# Variants of a nanobody designed against an RNA-binding S4 domain protein

The target is an RNA-binding S4 domain protein from Alteromonadales.

Target sequence: MSTSVLELHPGDDFIELYKVLKIEGWVGSGSEAKMLIAEGEVLVNHEVETRKRRKLVPGDNVIFGEEAVLIQASAKPAPQVDEASKPAKPKRRPSLKF

Starting nanobody, numbered sequentially along the chain: EVQLVESGGGLVQPGGSLRLSCAASGRPVSTVALAWYRQAPGKGRELVAGIIFGDITNYADSVKGRFTISRDNAKNTLYLQMNSLRPEDTAVYYCVAFRVSYEGEGAKYPRLKTYWGQGTLVTVSS

All structures and outcomes here come from a prediction model rather than from measurement, and real binding may differ.

## 1. R111G

Our calculations indicate that R111G strongly disfavors complex formation with the target. In the starting design, Arg111 of CDR3 forms salt bridges with target Glu39 and Glu41 and lies against the latter. The glycine candidate cannot be placed reliably on the target and is dropped. Removing the whole side chain may leave the loop too flexible, so the result need not reflect the lost charge.

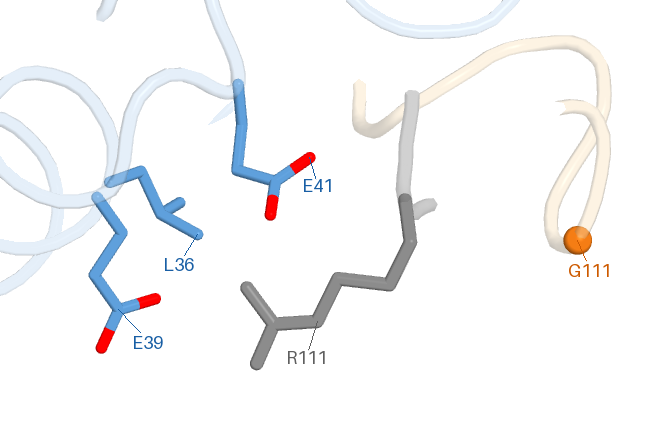
R111G laid onto the earlier design's pose, with the old side chain in gray, the new residue in orange and target Leu36, Glu39 and Glu41 in blue. Here and below, any dashes link polar atoms that lie close in one sampled model; a bond that most other predictions lack is treated as absent in the text.

## 2. R99T

According to the prediction, the R99T variant binds the target better than the starting design. Neither arginine nor threonine at this CDR3 position keeps a consistent contact with the target, so the contacts do not explain the gain. A small, β-branched residue may support the base of the loop better. R99T is carried forward.

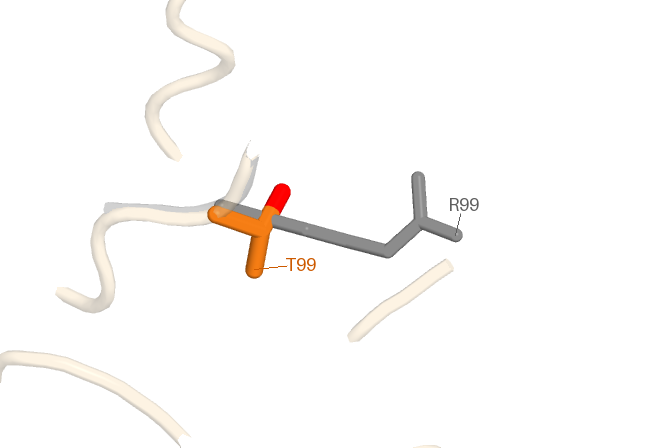
R99T, with no target residue near enough to be drawn.

## 3. F98H

With F98H, predicted binding holds steady. Phe98 in CDR3 rests against target Leu43 and His46, whereas histidine keeps only the Leu43 contact. Histidine is smaller and more polar, but its flat aromatic ring may fill the space well enough. The best design so far keeps Phe98.

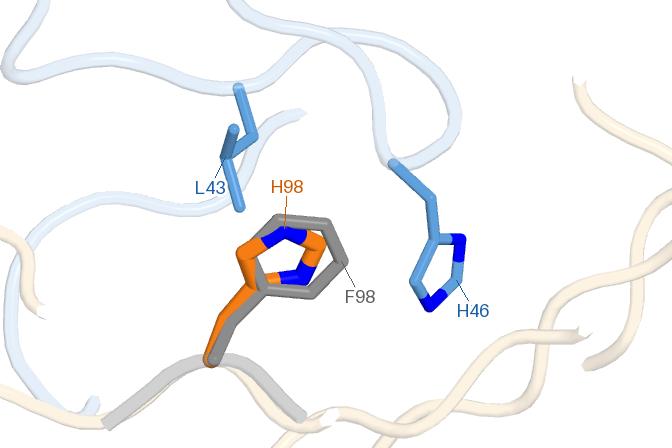
F98H beside target Leu43 and His46.

## 4. V100G

The modelled interaction with the target benefits from V100G. Val100 in CDR3 sits against target Gly65 and Glu66, while glycine instead makes a backbone hydrogen bond to Glu66. In CDR1, Arg27 gains a salt bridge with the same glutamate, and Leu34 gains a backbone hydrogen bond to target His46. Removing the branched side chain plausibly lets these polar groups approach their partners. V100G joins R99T in the best design so far.

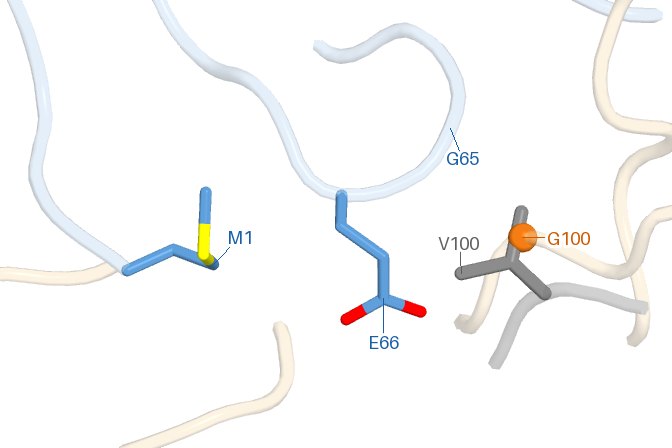
V100G with target Met1, Gly65 and Glu66.

## 5. Y109Q

Our calculations indicate that Y109Q is neutral toward complex formation. Tyr109 in CDR3 contacts target Val27, Glu32, Leu36 and Phe64, and hydrogen bonds to Glu32 and the Gly28 backbone. Glutamine retains only the Glu32 hydrogen bond and the packing against Glu32 and Leu36, and binder Lys108 loses its salt bridge to that glutamate. The broad aromatic contact therefore appears dispensable, but the mutation offers no gain and is not kept.

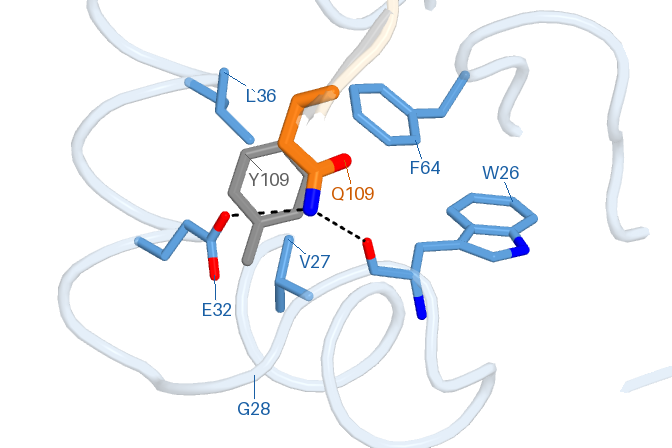
Y109Q among target Trp26, Val27, Gly28, Glu32, Leu36 and Phe64.

## 6. T114I

According to the prediction, the T114I variant binds about as well as the best design so far. Thr114 in CDR3 has no lasting contact with the target, and isoleucine only grazes target Val48. So slight a contact probably buries too little hydrophobic surface to matter, and Thr114 stays.

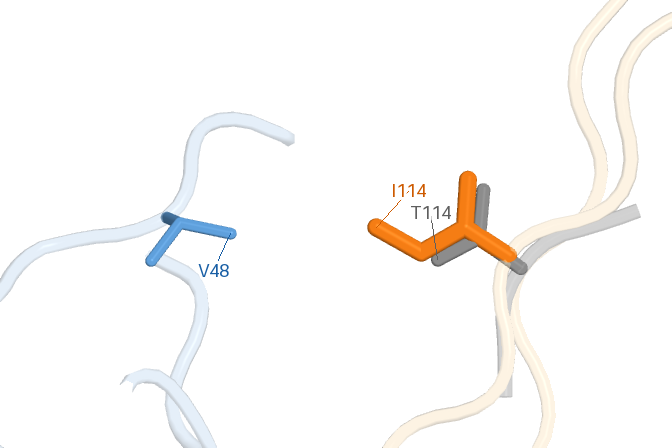
T114I near target Val48.

## 7. G50A

With G50A, predicted binding weakens sharply. Gly50 in CDR2 lies just within reach of target His46, a residue also engaged by binder Ala35, Tyr37, Leu47, Ile51 and Asn58. The alanine candidate yields no dependable model of the complex. A likely reason is that even a methyl group takes up room the histidine needs, disturbing the hydrogen bonds around it. Gly50 is retained.

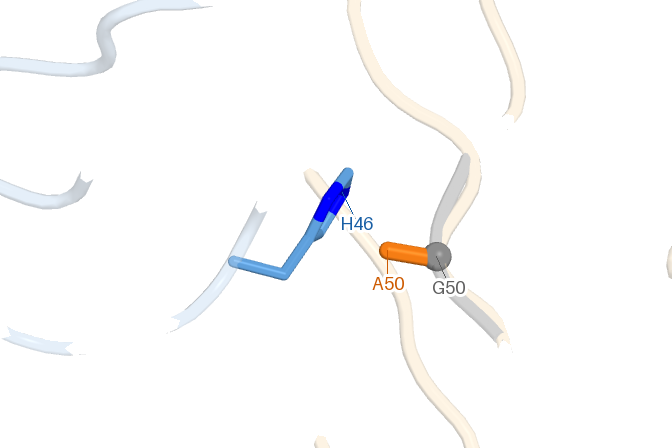
G50A laid onto the earlier design's pose, next to target His46.

## 8. S30E

The computed interaction between the target and the S30E variant is essentially unaffected. Ser30 in CDR1 makes only glancing contact with target Met1, and glutamate does the same. The added negative charge finds no steady partner, which fits a position at the rim of the interface. The mutation is not adopted.

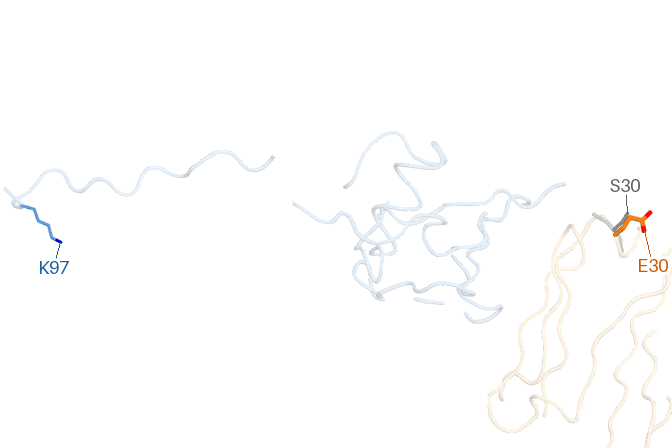
S30E shown with target Lys97.

## 9. D55E

Our calculations indicate that D55E neither favors nor disfavors complex formation. The mutation lengthens an acidic CDR2 side chain by a methylene group, and neither version engages the target consistently. Nearby, binder Phe53 loses its contact with target Ala68 at no evident cost. The best design so far keeps Asp55.

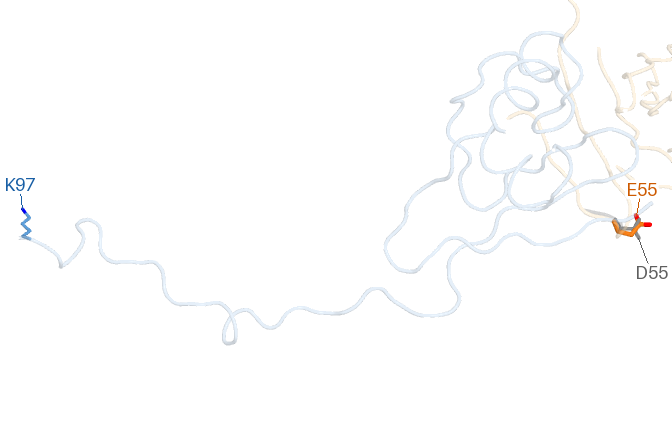
D55E shown with target Lys97.

## 10. F98I

According to the prediction, the F98I variant binds worse than the best design so far. Isoleucine keeps the contact with target Leu43 but not with His46. Elsewhere in CDR3, Thr99 gains a hydrogen bond to target Glu66, while Gly100 loses its own and Tyr109 loses its bond to the target Gly28 backbone.

F98H, tested before V100G was in place, gives up the His46 contact without penalty, so that loss is an unlikely sole cause. A flat ring may support the loop in a way that a β-branched side chain cannot. Phe98 stays.

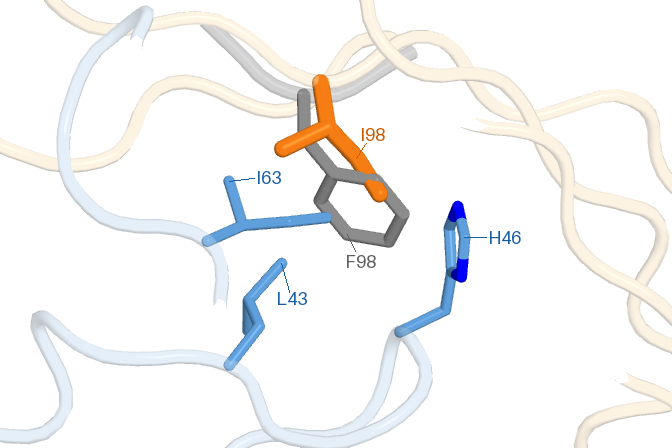
F98I with target Leu43, His46 and Ile63.

## 11. S30F

With S30F, binding is expected to stay about the same. Despite its size, phenylalanine at this CDR1 position merely brushes target Met1, as serine does, and binder Phe53 again slips off target Ala68. Small polar, acidic and aromatic residues all perform alike here, suggesting that the side chain contributes little. Ser30 is kept.

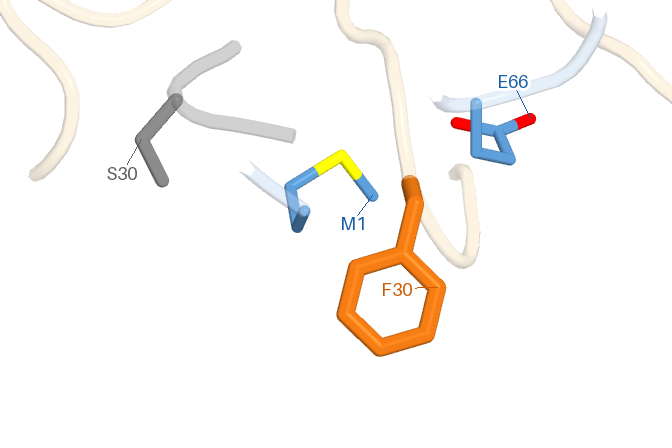
S30F, with the old binder laid onto the new pose, near target Met1 and Glu66.

## 12. I52Y

The predicted interaction between the target and the I52Y variant suffers. Ile52 in CDR2 fits against target Thr3, His46, Asn61 and Ile63. Tyrosine keeps only Ile63 of these, reaching instead to target Ala68 and hydrogen bonding to the Glu66 backbone. Binder Leu34, Ala35 and Leu47 all lose their contacts with target His46. The long ring seems to shift that histidine within its site, a cost the new bond does not repay. The candidate is dropped.

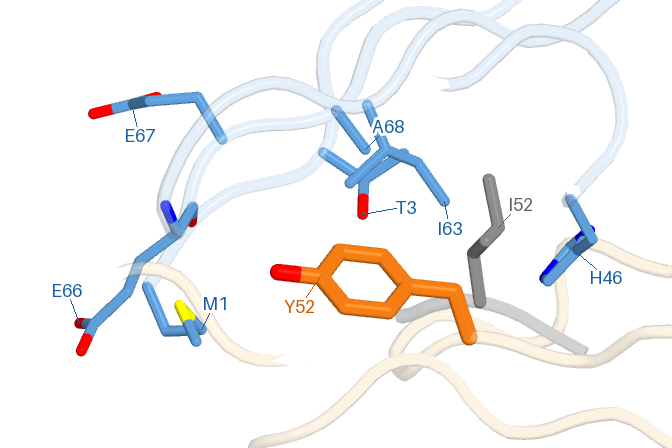
I52Y among target Met1, Thr3, His46, Ile63, Glu66, Glu67 and Ala68.

## 13. I51V

Our calculations indicate that I51V has little effect on complex formation. Ile51 in CDR2 hydrogen bonds to target His46 through its backbone, and valine preserves that bond. A slightly shorter β-branched side chain presumably holds the main chain in the same position. Ile51 remains.

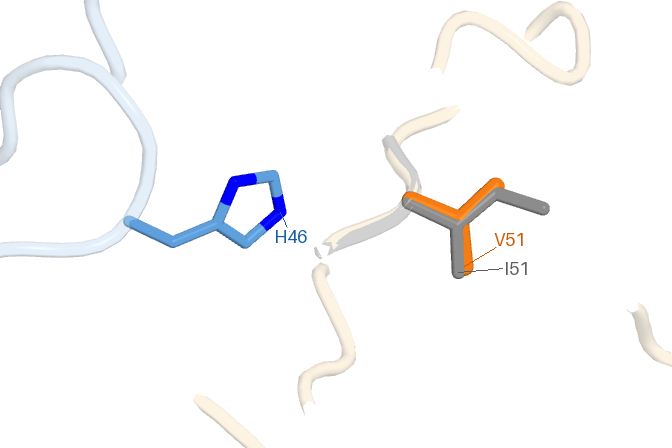
I51V beside target His46.

## 14. G50L

According to the prediction, the G50L variant binds far worse than the best design so far. Glycine at this CDR2 position lightly touches target His46, and with leucine no trustworthy arrangement of the complex emerges. Together with G50A, this suggests that the value of Gly50 lies in the space it leaves, or in a backbone shape that glycine permits. The mutation is discarded.

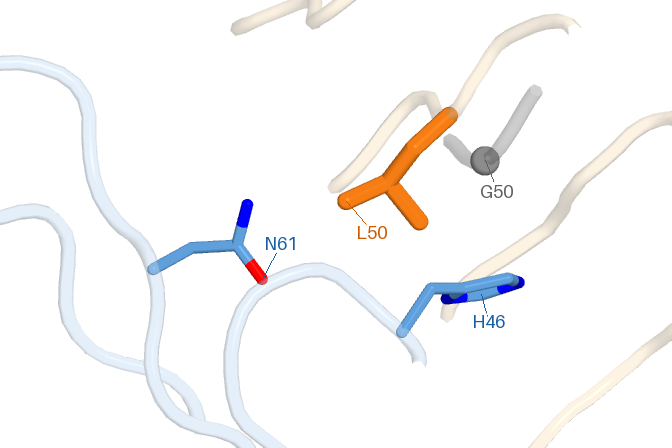
G50L with target His46 and Asn61.

## 15. A35Q

With A35Q, computed binding weakens greatly. Ala35 in CDR1 sets its methyl group against target His46, whereas the glutamine candidate has no well-defined position on the target. The longer, polar side chain probably crowds the histidine site, much as added bulk appears to at binder position 50. Ala35 is retained.

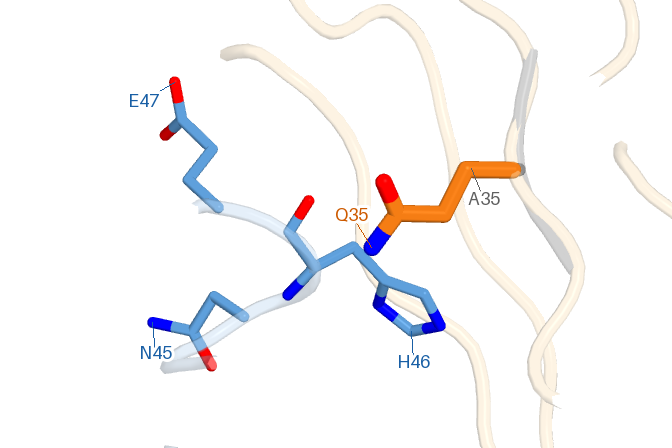
A35Q laid onto the earlier design's pose, beside target Asn45, His46 and Glu47.

## 16. F53P

The modelled interaction with the target benefits from F53P. Phe53 in CDR2 spreads over target Met1, Ser2, Glu66, Glu67 and Ala68, and makes a backbone hydrogen bond to Thr3. Proline keeps only the Met1 contact and that bond. In CDR1, Thr31 gains a backbone-to-backbone hydrogen bond with target Met1, and Ala33 now rests against the same residue. Meanwhile, binder Ile52 loses contact with target His46, and binder Ile56 with target Thr3.

The compact proline ring may stiffen CDR2 and let the target's N-terminus settle against CDR1, outweighing the lost packing. F53P is carried forward with R99T and V100G.

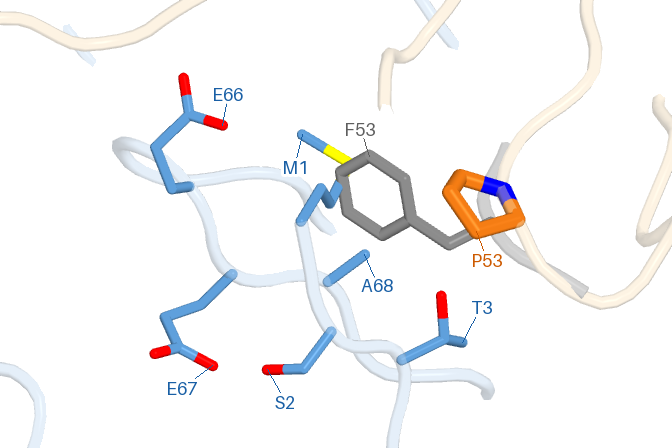
F53P with target Met1, Ser2, Thr3, Glu66, Glu67 and Ala68.

## 17. V32I

Our calculations indicate that V32I is neutral toward complex formation. Val32 in CDR1 has only marginal contact with target Met1, and the extra carbon of isoleucine does not deepen it. Both residues are hydrophobic and β-branched, and they likely play the same structural role. Val32 stays.

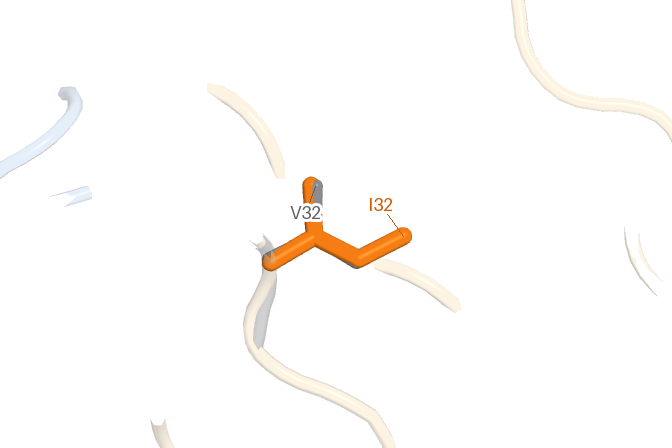
V32I, with no target residue close enough to appear.

## 18. R111F

According to the prediction, the R111F variant binds much like the best design so far. Phenylalanine gives up the salt bridges from CDR3 to target Glu39 and Glu41 and only skims Glu41. The charge pairs thus appear dispensable, at least in this design. The large penalty for R111G in the starting design more plausibly reflects lost bulk or added flexibility. Arg111 is kept.

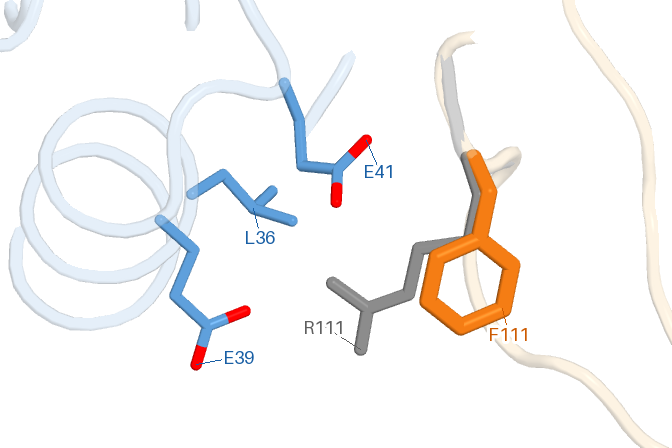
R111F near target Leu36, Glu39 and Glu41.

## Final design and target preferences

The best design overall combines R99T, V100G and F53P. It has a confidently modelled interface and is predicted to bind far better than the starting nanobody.

Final sequence: EVQLVESGGGLVQPGGSLRLSCAASGRPVSTVALAWYRQAPGKGRELVAGIIPGDITNYADSVKGRFTISRDNAKNTLYLQMNSLRPEDTAVYYCVAFTGSYEGEGAKYPRLKTYWGQGTLVTVSS

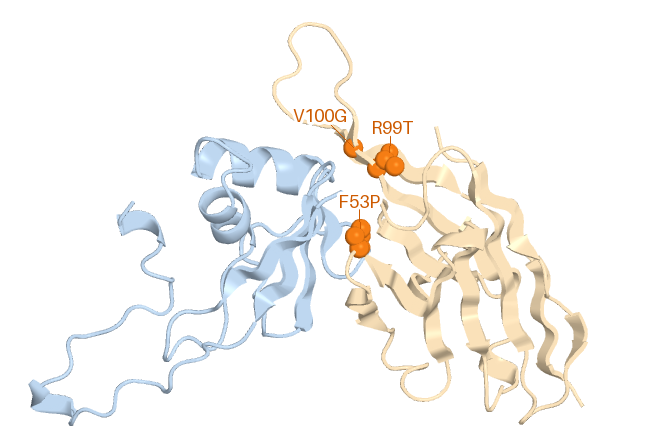
The final complex, with the target in pale blue, the binder in pale orange and the residues changed by F53P, R99T and V100G as orange spheres.

Above all, the predictions favor a close-fitting site for target His46. Binder Ala35, Leu47 and Phe98 pack around it, while Tyr37, Asn58 and the backbones of Leu34 and Ile51 supply hydrogen bonds. This site does best with glycine at binder position 50, a small residue at 35, isoleucine rather than tyrosine at 52, and a flat ring at 98.

Near target Met1 and Glu66, the predictions favor compact residues that appear to make room for backbone hydrogen bonds: proline at binder position 53 and glycine at 100. Threonine is preferred to arginine at 99, for reasons the contacts do not reveal. Binder residues 108 to 112 cover the target surface around Glu32, Glu41 and Phe64 with more latitude, as position 109 accepts glutamine and 111 accepts phenylalanine. The mutations tried at binder positions 30, 32, 51, 55 and 114 make little difference.

The changes the predictions disfavor most are added bulk at binder positions 35 and 50 and glycine at 111, followed by tyrosine at 52 and isoleucine at 98.